A surface rich in lysine and arginine poses an awkward problem for a binder. Its long, charged side chains are flexible and well hydrated, and any partner must compensate for the water it displaces. This site, on a helix-turn-helix transcriptional regulator from Acinetobacter, mixed such residues with a few nonpolar ones across helices and loops.

Target sequence: MLRDTASLDISALLPPTQAIKPLRLKYKQVCELLNVSRDCLRKIMESDQSFPKPFKSGSSRQSAVYFDTEEIEVWYAKQKEKCRREQMRS

Starting design, a 74-residue minibinder: SFIEEFEEFVERAKEDLDTEFMMLIEEYFDEEEPKGKGDDLFRAFDRYLEILKKEGKEAAKKEFSRLLNLIFNQ

All structures and outcomes here were computed, and none was checked by experiment. Each variant carried one substitution in the binder and was compared with the template, the best design up to that point.

In the starting model, binder helix 2 lay against the target's Lys26, Tyr27, Arg38, Arg42, Val65 and Phe67. Helices 2 and 3 both met target loop residues Arg61 and Gln62, while binder Arg12, in helix 1, paired with target Glu46.

## Variant 1: Glu20

With p.Glu20Tyr, in helix 2, predicted binding was about the same. The glutamate had only grazed target Arg42, whereas the ring lay against target Met45 and Pro54. Elsewhere, binder Glu5 met target Arg42, but Glu5 and Glu8 approached the target's acidic Asp39 and Glu46, respectively, and binder Asp18 lost its packing against target Arg61. Gains and losses may have cancelled, and the template was kept.

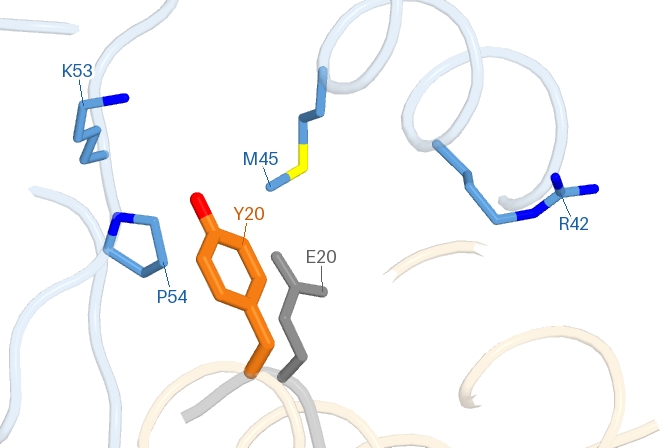
p.Glu20Tyr with target Arg42, Met45 and Pro54; the old side chain is gray, the new one orange and the target's residues blue. Dashes in these pictures mark polar contacts in a single prediction; the text goes by what most predictions agree on, which may be fewer bonds.

## Variant 2: Met23

The helix 2 substitution p.Met23Val was expected to hurt greatly. Methionine had touched target Tyr27, Val65 and Phe67, and with valine no reliable complex emerged. A short, branched side chain probably could not span this hydrophobic patch.

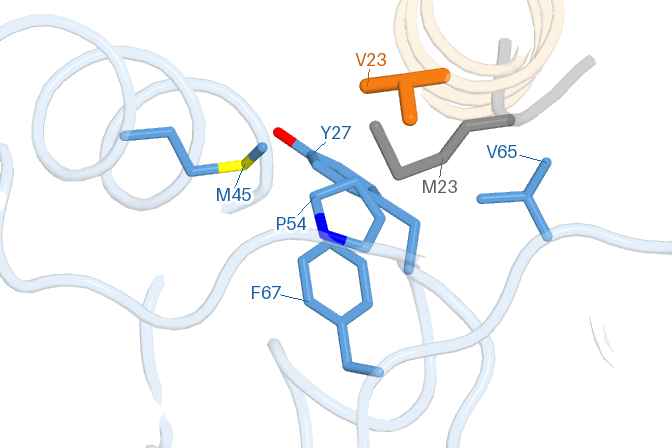
p.Met23Val with target Tyr27, Val65 and Phe67.

## Variant 3: Glu26

Shortening a helix 2 acid by p.Glu26Asp gave a design predicted to bind worse. Glutamate had packed against target Lys26, formed a salt bridge with it and hydrogen-bonded to the backbone of target Val65. Aspartate kept only the salt bridge. Binder Glu27 also lost its pairing with target Arg38 and neared target Asp39. New contacts, from binder Met23 to target Met45 and binder Asp30 to target Lys28, did not compensate. Reach seemed to matter as well as charge.

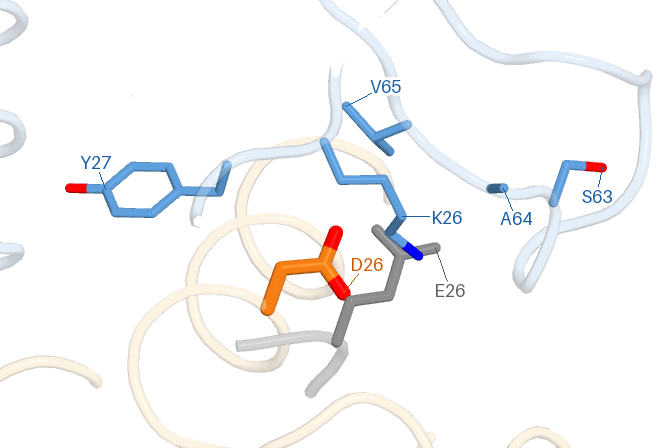
p.Glu26Asp with target Lys26 and Val65.

## Variant 4: Glu26

By the model, p.Glu26Val was far less likely to bind. The binder could no longer be placed with confidence. Valine can supply neither the salt bridge to target Lys26 nor the side-chain hydrogen bond to target Val65, which may explain a larger penalty than aspartate's.

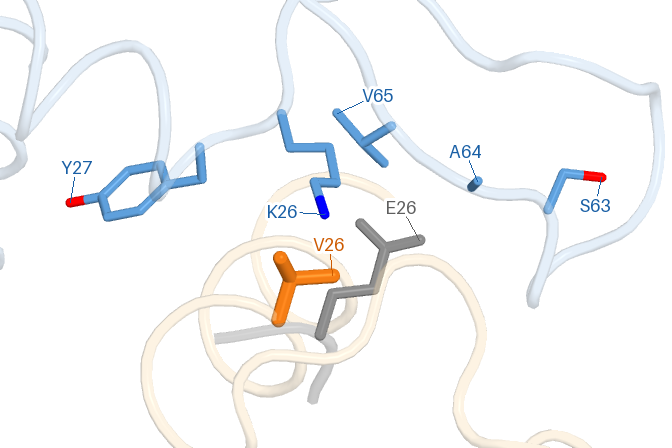
p.Glu26Val with target Lys26 and Val65.

## Variant 5: Glu26

At the same position, p.Glu26Leu was predicted to bind much worse, again without a dependable placement. Leucine is nearer to glutamate in size and suits a helix, so the loss pointed to the missing carboxylate. Glu26 stayed in the template.

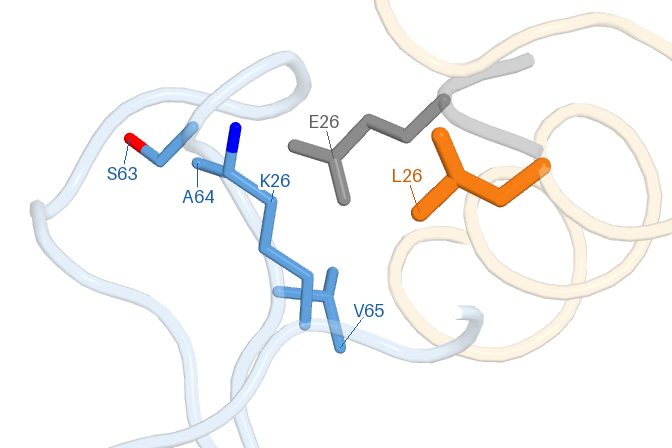
p.Glu26Leu with target Lys26, Ala64 and Val65.

## Variant 6: Thr19

Introducing p.Thr19Trp into helix 2 was expected to hurt severely. Threonine had rested against target Val65, but the tryptophan variant's docking was uncertain. The indole may have been too large for that space.

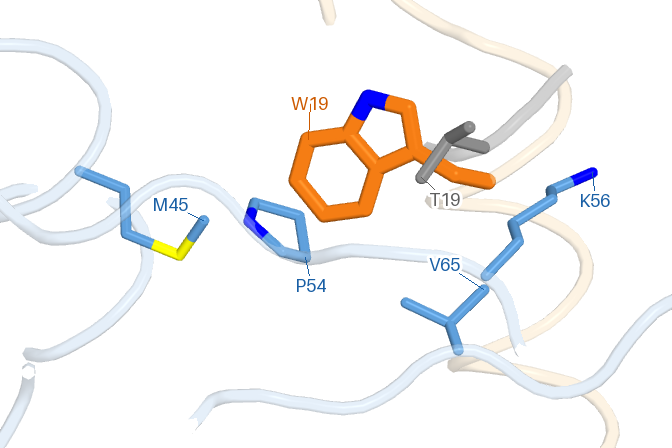
p.Thr19Trp with target Met45, Pro54, Lys56 and Val65.

## Variant 7: Met22

The p.Met22Tyr variant, also in helix 2, was much less likely to bind, by the model. Methionine had fitted against target Gln62 and Val65; tyrosine yielded no trustworthy arrangement. A rigid ring presumably followed the target loop less well than a flexible chain.

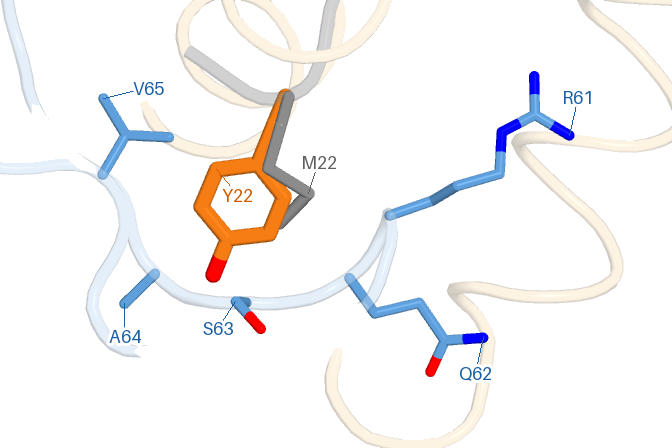
p.Met22Tyr with target Gln62 and Val65.

## Variant 8: Asp18

Predicted binding worsened with p.Asp18Ser in helix 2. Aspartate had both packed and paired its charge with target Arg61. Serine kept the packing and hydrogen-bonded to target Lys56, but the salt bridge was gone. Binder Met22 and Tyr28 also lost their respective contacts with target Val65 and Arg38. A neutral hydroxyl appeared a poor replacement for an acid here.

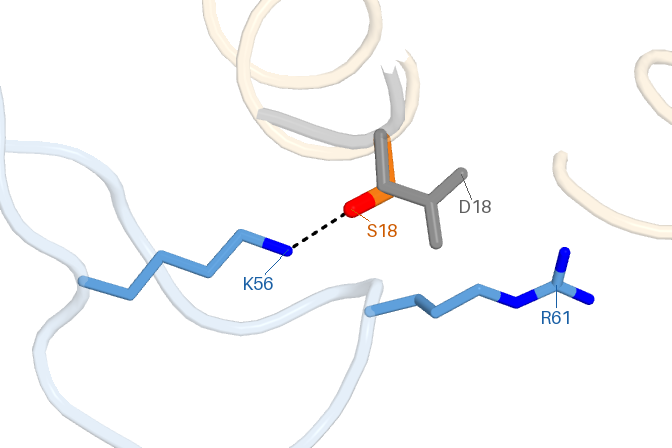
p.Asp18Ser with target Lys56 and Arg61.

## Variant 9: Glu27

The helix 2 substitution p.Glu27Gln was predicted to bind better. Glutamate had touched target Tyr27 and formed salt bridges with target Arg38 and Arg42. Glutamine kept the Tyr27 contact and both packed against and hydrogen-bonded to Arg38. Binder Arg12 came to lie against target Arg42 despite their shared charge, and binder Met22 lost touch with target Val65.

An amide generally costs less to remove from water than a carboxylate, which may have outweighed the lost salt bridges. This variant became the template.

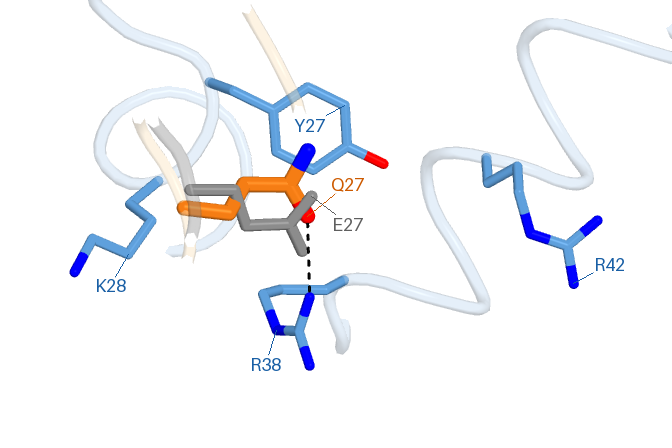
p.Glu27Gln with target Tyr27, Arg38 and Arg42.

## Variant 10: Phe45

In helix 3, p.Phe45Ile was expected to hurt badly. The phenylalanine had only brushed target Arg61, yet isoleucine left the complex unresolved. So faint a contact hardly explained this; the ring may have supported the binder's own fold.

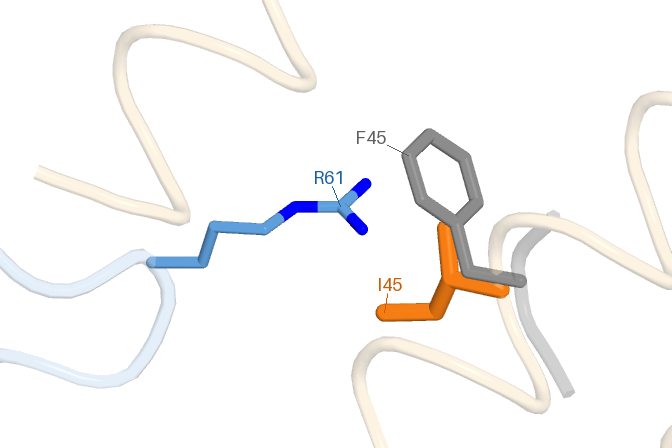
p.Phe45Ile with target Arg61, the variant laid onto the template's pose.

## Variant 11: Asp18

By the model, p.Asp18Tyr made binding far less likely. No credible complex remained. Like serine, tyrosine removed the charge that had paired with target Arg61, and its added bulk may account for the heavier loss.

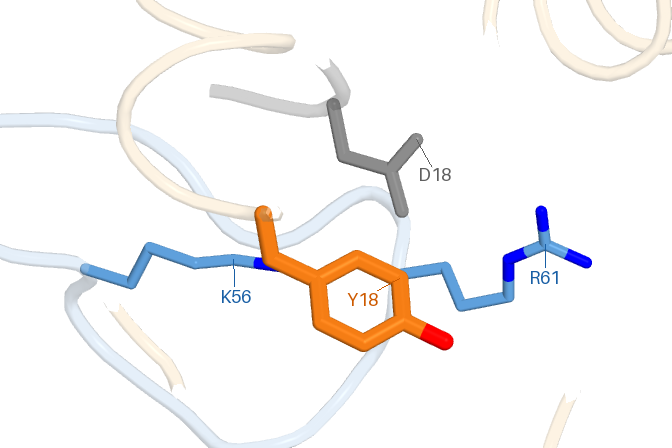
p.Asp18Tyr with target Lys56 and Arg61.

## Variant 12: Tyr28

A design carrying p.Tyr28Met, in helix 2, was predicted to bind far worse. Tyrosine had lain against target Arg38, whereas the methionine variant had no well-defined position on the target. Some feature of the phenolic side chain, its ring or its hydroxyl, seemed important.

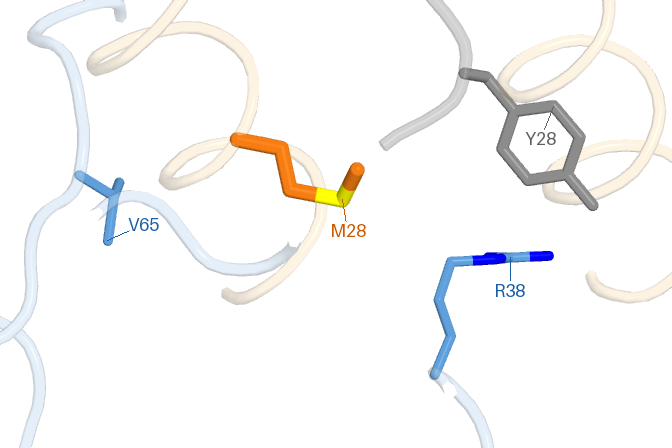
p.Tyr28Met with target Arg38 and Val65, superposed on the template's pose.

## Variant 13: Glu5

The helix 1 substitution p.Glu5Asp was expected to hurt. In the template, glutamate formed a salt bridge with target Arg38; aspartate paired with target Arg42 instead. Binder Gln27 lost its hydrogen bond to Arg38, and binder Arg12 its packing against Arg42. The longer acid may have held Arg38 where the glutamine could use it.

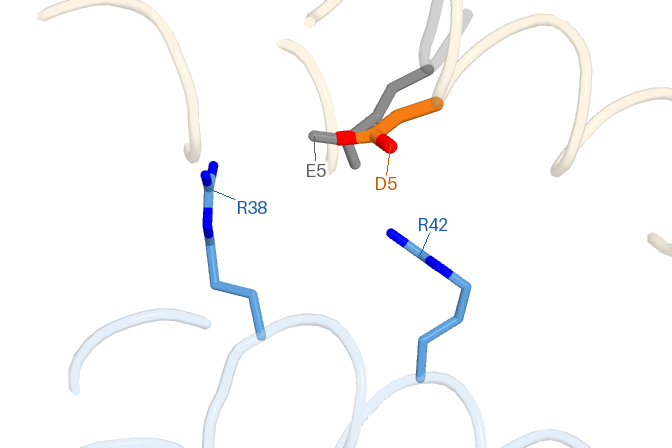
p.Glu5Asp with target Arg38 and Arg42.

## Variant 14: Tyr28

With p.Tyr28Phe, the design was much less likely to bind, by the model. Its docking was unreliable even though a ring remained available for target Arg38. Methionine and phenylalanine both lack the hydroxyl, suggesting that this group mattered, although tyrosine's packing contact did not reveal why.

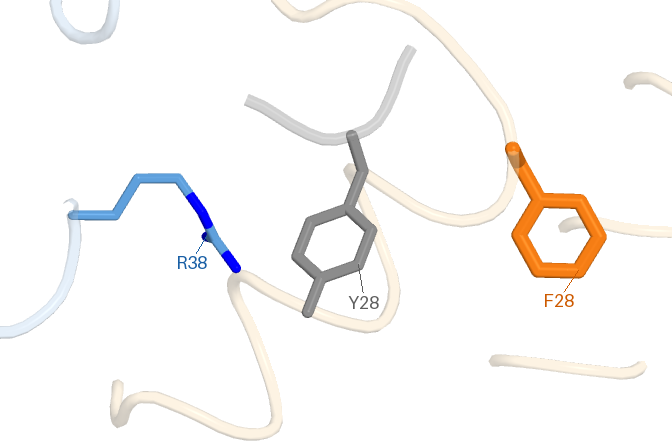
p.Tyr28Phe with target Arg38, superposed on the template's pose.

## Variant 15: Asp39

Lengthening a helix 3 acid by p.Asp39Glu was expected neither to help nor to hurt appreciably. Aspartate's hydrogen bond to target Gln62 gave way to a glancing contact, so that bond probably contributed little. The template retained aspartate.

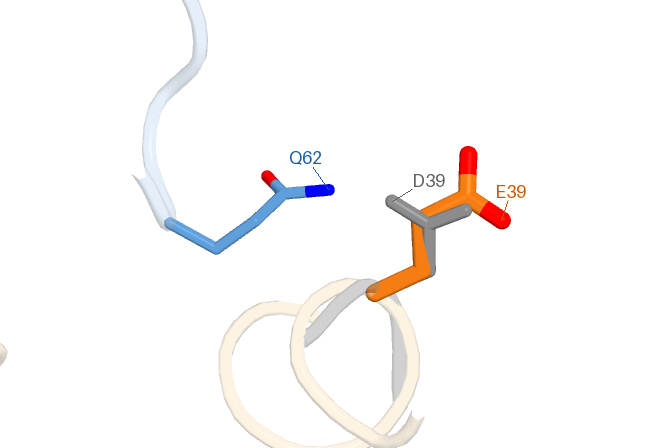
p.Asp39Glu with target Gln62.

## Variant 16: Pro34

The loop substitution p.Pro34Ile made binding more likely, by the model. Neither residue made lasting contact with the target, but binder Met22 regained its contact with target Val65. Replacing proline may have relaxed the loop and let the helices settle differently, though the contacts did not establish this. Ile34 joined Gln27 in the template.

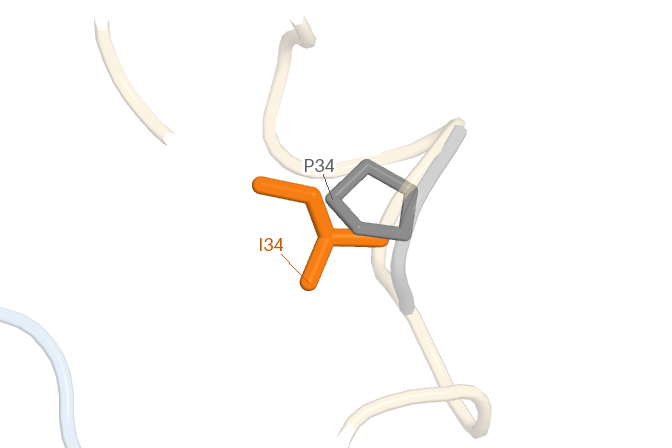
p.Pro34Ile, with no target residue near enough to be drawn.

## Variant 17: Gly38

In helix 3, p.Gly38Val was predicted to bind worse. Glycine had scarcely reached target Gln62, and valine packed against it, so the added contact did not explain the decline. A branched side chain may have strained the backbone where glycine had fitted easily.

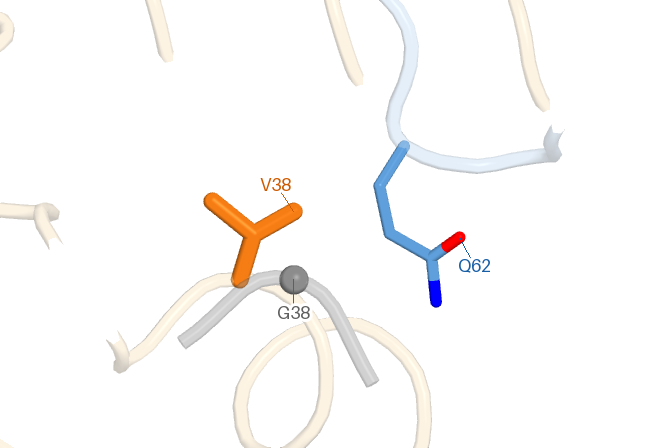
p.Gly38Val with target Gln62.

## Variant 18: Phe2

Near the start of helix 1, p.Phe2Met was expected to hurt greatly. Phenylalanine had no persistent target contact, yet the variant could not be docked convincingly. The interface offered no explanation, and poorer packing within the binder was one possibility.

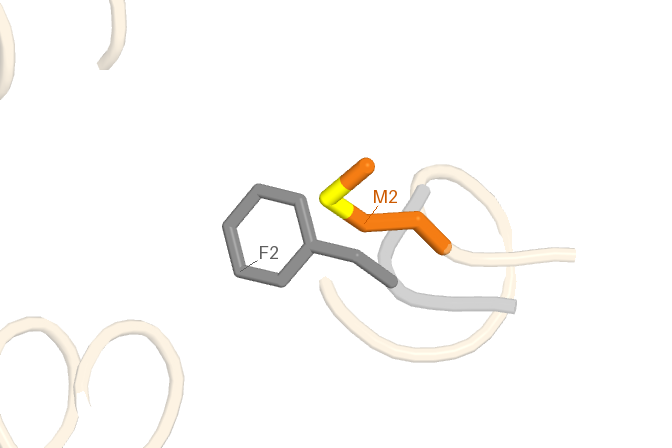
p.Phe2Met laid onto the template's pose, with no target residue near enough to be drawn.

## Variant 19: Lys35

Reversing a loop charge by p.Lys35Glu left predicted binding essentially unchanged. Neither side chain engaged the target consistently, which probably explains why the charge mattered so little. The substitution was not carried forward.

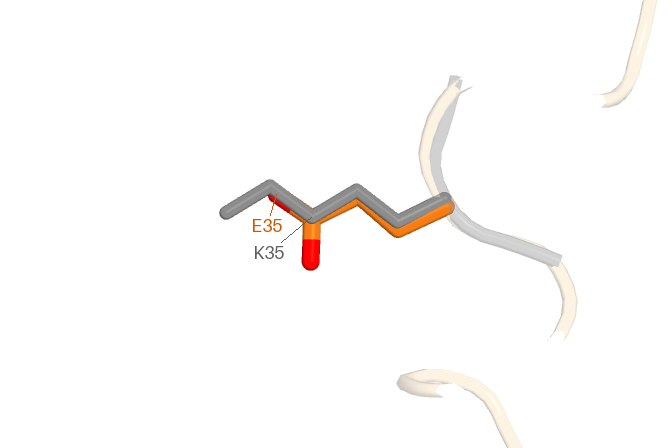
p.Lys35Glu, with no target residue near enough to be drawn.

## The resulting design

The best design overall was p.Glu27Gln/p.Pro34Ile. It was predicted to bind far better than the starting design, and its interface was modelled with confidence.

Final sequence: SFIEEFEEFVERAKEDLDTEFMMLIEQYFDEEEIKGKGDDLFRAFDRYLEILKKEGKEAAKKEFSRLLNLIFNQ

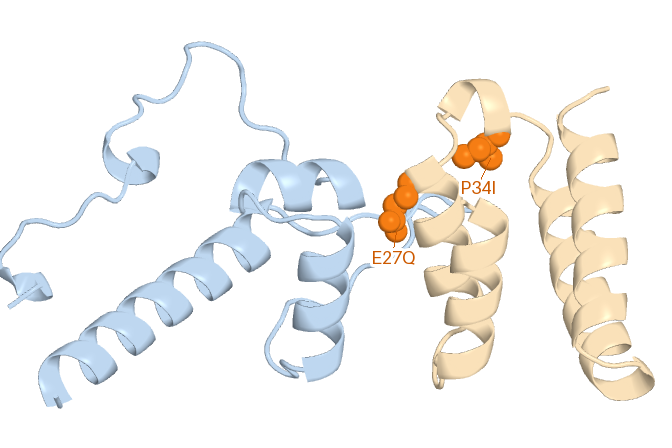
The whole final complex, with the target pale blue, the binder pale orange and the substituted Gln27 and Ile34 side chains as orange spheres.

## What the predictions favored

Binder helix 2 carried most of the modelled interface. The predictions favored long, flexible nonpolar side chains at Met22 and Met23, and a small residue at Thr19, together covering target Val65, with Met23 extending to target Tyr27 and Phe67. Around this patch they favored precisely placed acids in the binder: Glu26 for target Lys26 and the Val65 backbone, Asp18 for target Arg61, and Glu5 for target Arg38. Also beside Arg38, they preferred a neutral amide at binder position 27 and tyrosine at 28.

Binder Arg12 paired with target Glu46, and binder Phe42 and Asp46 engaged target Arg61, but these positions were never varied. Away from the main contacts, the models favored Phe2, Ile34, Gly38 and Phe45 in the binder, perhaps for the sake of its own structure.

The predictions argued against shortening the binder's Glu5, Met23 or Glu26, neutralizing Asp18 or Glu26, placing large aromatics at 18, 19 or 22, and removing the Tyr28 hydroxyl. Basic as the site was, they favored acids only where these fitted, and an added contact was no guarantee of better predicted binding.